Substitutions in a minibinder against the C800.10c EH domain

The target was the EH domain of the uncharacterized calcium-binding protein C800.10c from Schizosaccharomyces pombe.

Target sequence: EQTAFDQLFKIADKQDIGVITGEEAVPFLEKSGLAPQVLGQIWQIADAENRGFLTFSGFVIAMRLVALAQEKLPFDYKKSGKIPYFADIHISGVDSSK

Starting minibinder sequence: SYLMYVKTKARHLMRLFEMLLDAIEREKARKGLKSQTYKELKAQYEALRAEVEAKIGSRDVKVIEDLVEKGEALKEKVYKLMKEVKYA

All structures and effects described here came from computation, and none was measured in an experiment.

The first mutant carried Met82→Val in helix 3 of the binder, where methionine rested against target Ile17. The modelled interaction got much stronger, and this mutant became the parent. Valine kept the contact with Ile17, while binder Arg15 lost a hydrogen bond to the backbone of target Asn50. A short, branched side chain may fit against isoleucine with less loss of freedom than flexible methionine, although the contacts alone did not explain so large a gain.

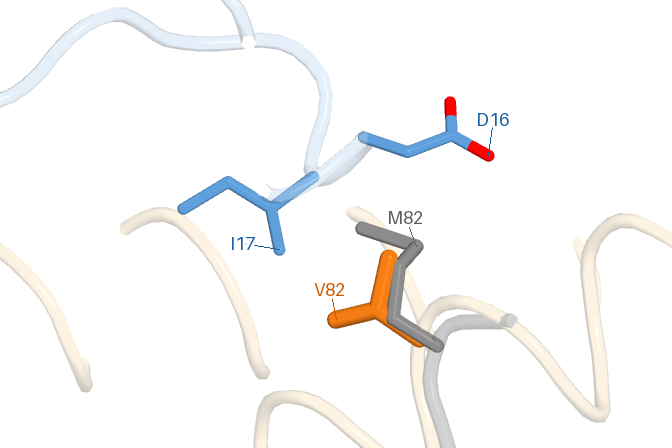
Met82→Val beside target Asp16 and Ile17, with the old side chain in gray, the new one in orange and target residues in blue. In every panel, a dashed line is a polar contact in that particular model; the description keeps to bonds found in a majority of the models.

Tyr87→His, near the end of helix 3, replaced a tyrosine that hydrogen-bonded to target Asp16. The modelled interaction stayed about the same, and the parent was kept. Histidine only grazed Asp16, but binder Lys86 now packed against that aspartate and binder Arg15 formed a salt bridge with target Glu49. Binder Leu16 lost contact with target Thr21. These gains and losses may have cancelled out.

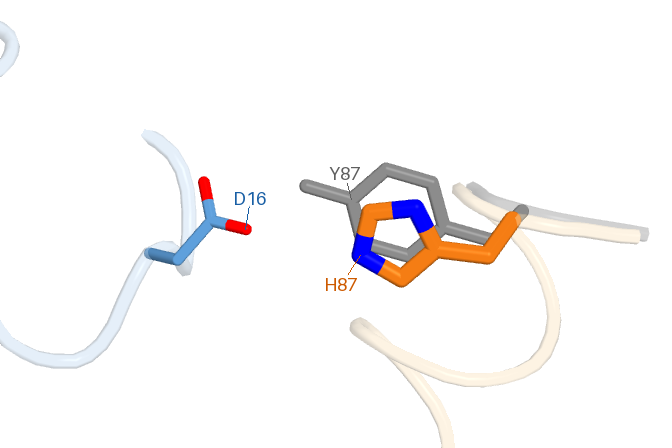
Tyr87→His shown with target Asp16.

Tyr87→Lys put a positive charge in place of the same hydrogen-bonding partner of target Asp16. This substitution was expected to hurt and was dropped. Lysine found no lasting contact with the target, and binder Leu20 lost its packing against target Ile17. New links from binder Lys9 to target Glu23 and from binder Lys86 to the Asp16 backbone evidently did not compensate. Since histidine was tolerated, a ring may suit this position better than a flexible, charged chain.

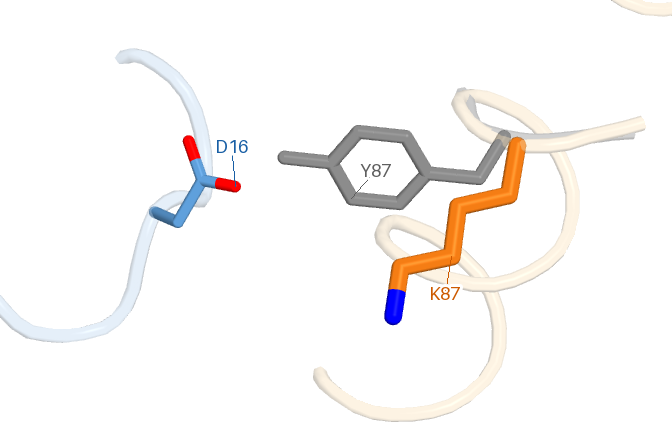
Tyr87→Lys shown with target Asp16.

One residue earlier, Lys86→Asn exchanged the lysine that formed a salt bridge with target Asp16 for a shorter, neutral amide. The modelled interaction got much weaker, so Lys86 stayed. The mutant could not be placed reliably on the target, which left no new contacts to interpret. Asparagine probably lacked the charge and reach needed to hold the aspartate.

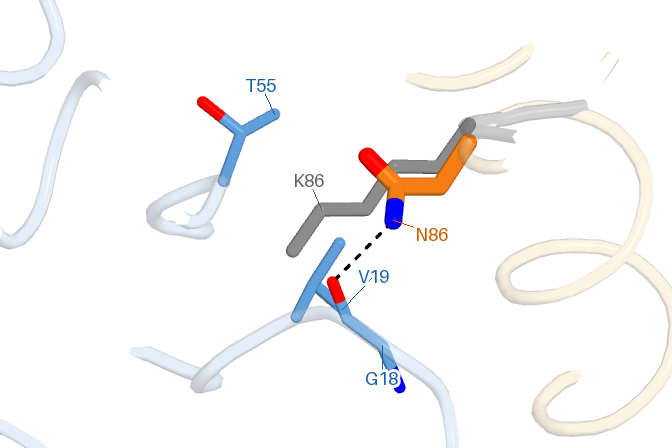
Lys86→Asn, with the old binder laid onto the new pose, shown with target Gly18, Val19 and Thr55.

In helix 1, Arg15→Asn changed a binder arginine that lay against target Arg51. The substitution was expected to help, and it joined Val82 in the new parent. Asparagine still touched Arg51 and added a hydrogen bond to its backbone, while binder His12 gained packing against target Asn50. The small amide likely suited this loop because it could engage the main chain without bringing two positive charges together.

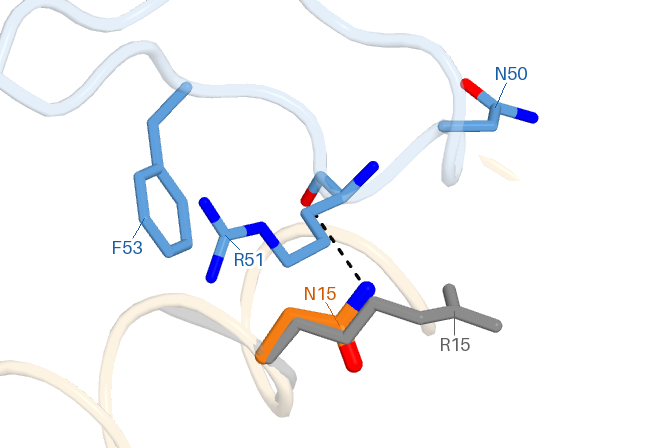
Arg15→Asn beside target Asn50, Arg51 and Phe53.

Leu16→Trp enlarged the neighboring helix 1 residue, which sat against target Thr21 and Phe53. The modelled interaction became far weaker, and the parent kept its leucine. No dependable arrangement of the complex emerged. A plausible reading was that the space by Thr21 and Phe53 accommodated leucine but not a broad, rigid indole ring.

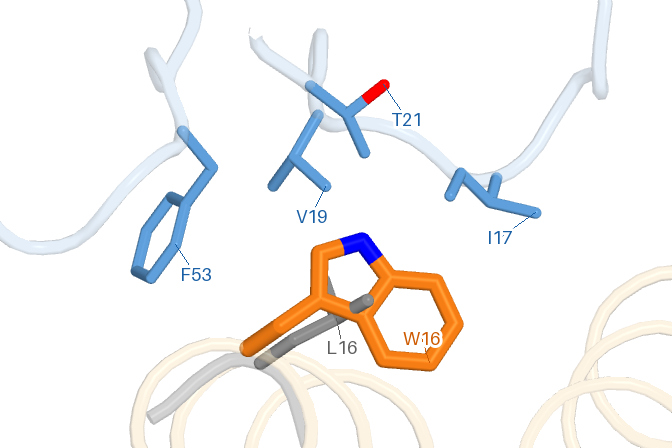
Leu16→Trp shown with target Ile17, Val19, Thr21 and Phe53.

Tyr87→His was then made in the parent carrying Asn15, where the tyrosine both hydrogen-bonded to and packed against target Asp16. It was expected to make little difference and was not retained. Histidine again made only marginal contact with Asp16, this time without compensating contacts elsewhere. That suggested the tyrosine's hydrogen bond contributed little by itself.

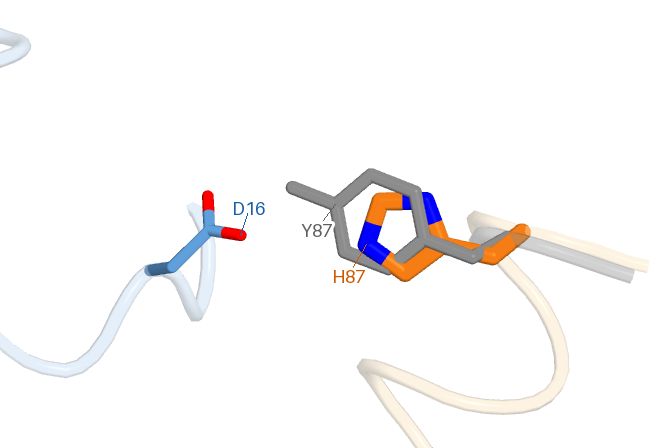
Tyr87→His beside target Asp16.

Lys83→Arg altered a helix 3 lysine that only brushed target Gln15 and Asp16. The modelled interaction was essentially unchanged, so the parent stood. Arginine made hydrogen bonds to both the backbone and the side chain of Gln15. Polar groups give up bonds to water when they pair, which may be why these additions brought no clear benefit.

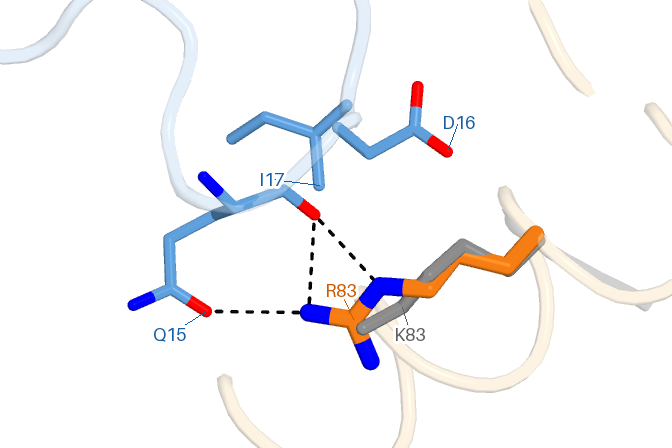
Lys83→Arg shown with target Gln15, Asp16 and Ile17.

Leu20→Phe placed an aromatic ring in helix 1 where leucine touched target Ile17. This was expected to hurt considerably, and the mutant was set aside. Phenylalanine reached target Val19 as well as Ile17, and binder Lys83 gained packing against target Asp16. However, binder Val82 lost contact with Ile17, and binder His12 no longer packed against target Asn50. The ring seemed to gain its extra contact by disturbing the fit of both helices.

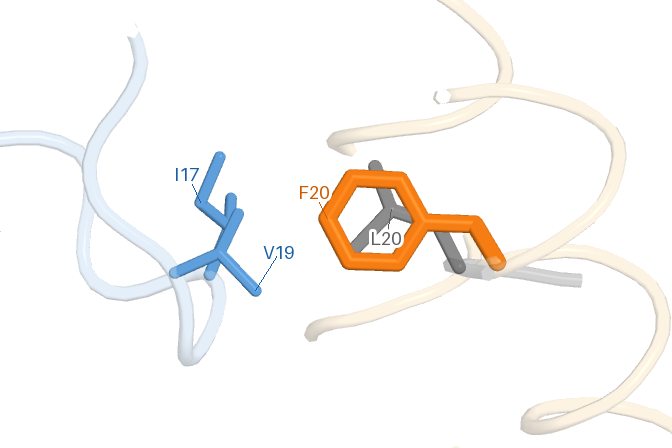
Leu20→Phe beside target Ile17 and Val19.

Lys86→His substituted an imidazole ring for the helix 3 lysine paired with target Asp16. A much weaker modelled interaction resulted, and lysine was again retained. As with asparagine, the binder's position on the target was uncertain. Histidine is shorter than lysine and mostly uncharged at neutral pH, so both mutants pointed to a need for a long, positive side chain here.

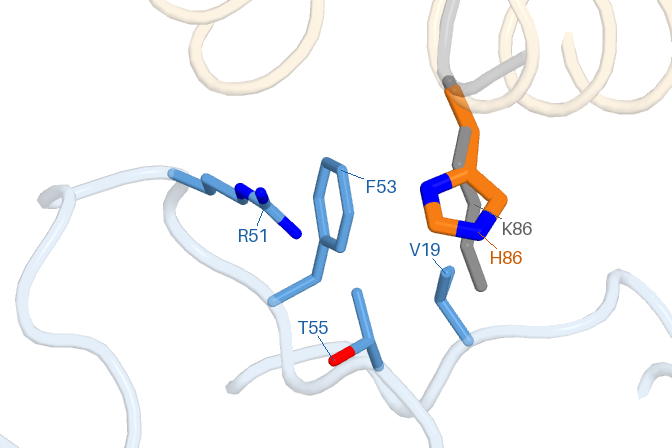
Lys86→His, with the old binder laid onto the new pose, shown with target Val19, Arg51, Phe53 and Thr55.

Leu20→Met swapped the helix 1 leucine on target Ile17 for an unbranched hydrophobic residue. The modelled interaction got weaker, and the substitution was not carried forward. Methionine still lay against Ile17, so the contacts offered no explanation. Taken with the phenylalanine mutant, the result suggested that leucine's compact, branched shape mattered beyond its hydrophobicity.

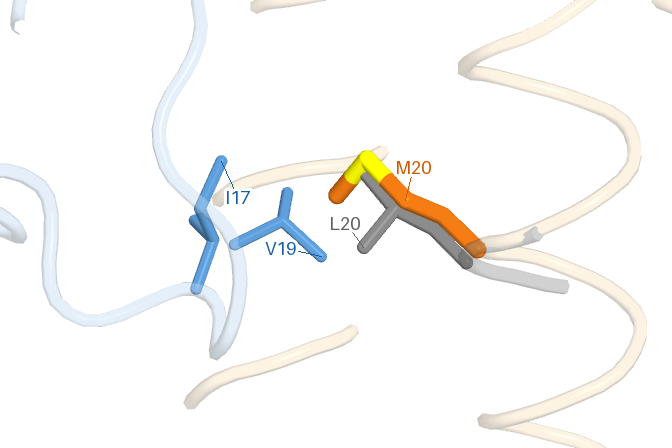
Leu20→Met beside target Ile17 and Val19.

Glu72→His removed a negative charge from helix 3. This glutamate had been near target Glu23 in the starting design but had no persistent target contact in the current parent. The substitution was expected neither to help nor to hurt, and Glu72 stayed. Histidine did not engage the target either, and there was probably little repulsion to relieve.

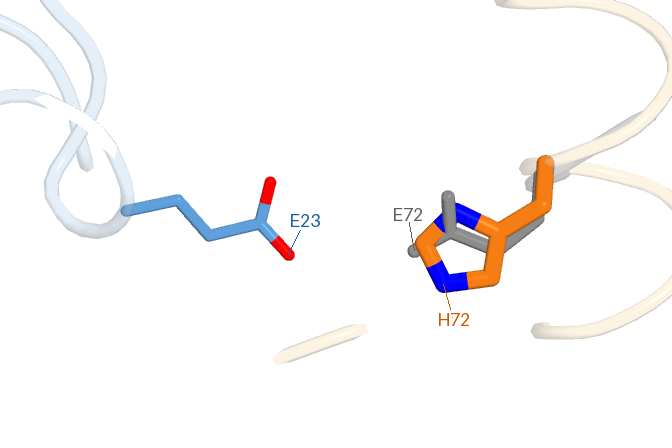
Glu72→His shown with target Glu23.

Met19→Tyr replaced a helix 1 methionine that lay across target Val19 and Phe53. The modelled interaction got slightly stronger, making this mutant the parent. Tyrosine preserved both contacts and extended to target Thr55. Binder Lys83 also gained packing against target Asp16, while binder Leu20 lost contact with target Ile17. The ring may have covered this largely nonpolar patch more fully, with the loss at Leu20 perhaps limiting the benefit.

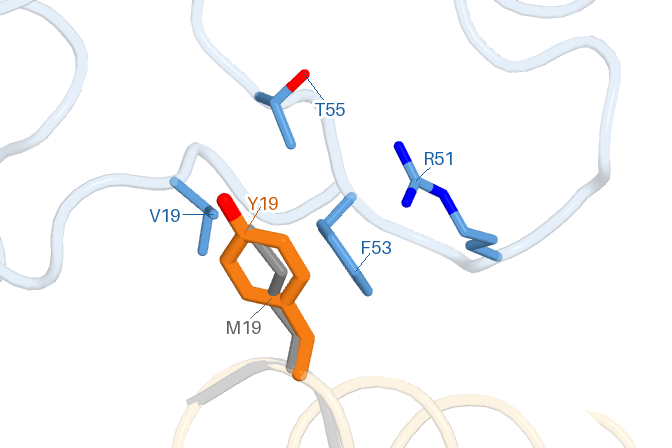
Met19→Tyr shown with target Val19, Arg51, Phe53 and Thr55.

Glu76→Thr changed a helix 3 glutamate that had no stable contact with the target. The modelled interaction remained much as before, and the parent was kept. Threonine likewise found no partner on the target, consistent with a position outside the interface.

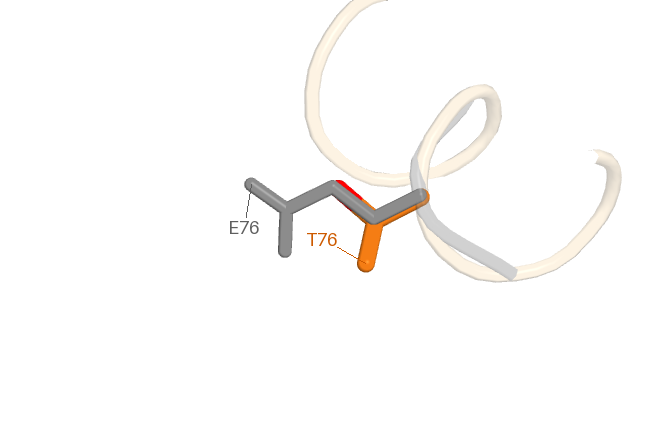
Glu76→Thr, with no target residue near enough to be drawn.

The best design combined Met82→Val, Arg15→Asn and Met19→Tyr. Its modelled interaction was much stronger than that of the starting design, and its interface was predicted with confidence.

Final minibinder sequence: SYLMYVKTKARHLMNLFEYLLDAIEREKARKGLKSQTYKELKAQYEALRAEVEAKIGSRDVKVIEDLVEKGEALKEKVYKLVKEVKYA

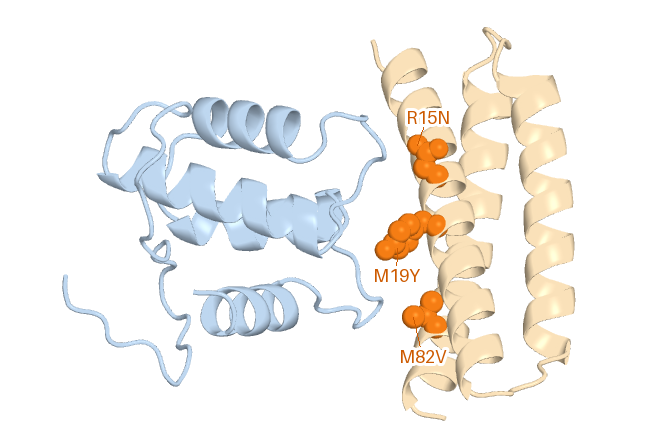
The whole final complex, with the target in pale blue, the binder in pale orange and the side chains that differ from the start as orange spheres.

Overall, the predictions favored a binder that laid helices 1 and 3 against the target loops around Ile17 and Phe53. On helix 1, they favored a small, neutral hydrogen-bonding residue at position 15 for the backbone of target Arg51, leucine at 16 against target Thr21 and Phe53 and, by a slight margin, tyrosine at 19 over target Val19, Phe53 and Thr55. Leucine was preferred at 20, although it no longer packed against the target in the final design. On helix 3, the clearest preferences were compact valine at 82 against target Ile17 and long, positive lysine at 86 for target Asp16, while position 87 accepted either tyrosine or histidine.

Binder His12 also hydrogen-bonded to target Asn50, binder Lys75 paired with target Glu23, and binder Tyr79 lay against target Gln15 and Ile17, but these positions were never varied. The substitutions at binder positions 72, 76 and 83 made little predicted difference. The predictions argued against tryptophan at 16, phenylalanine or methionine at 20, shorter neutral residues at 86 and lysine at 87.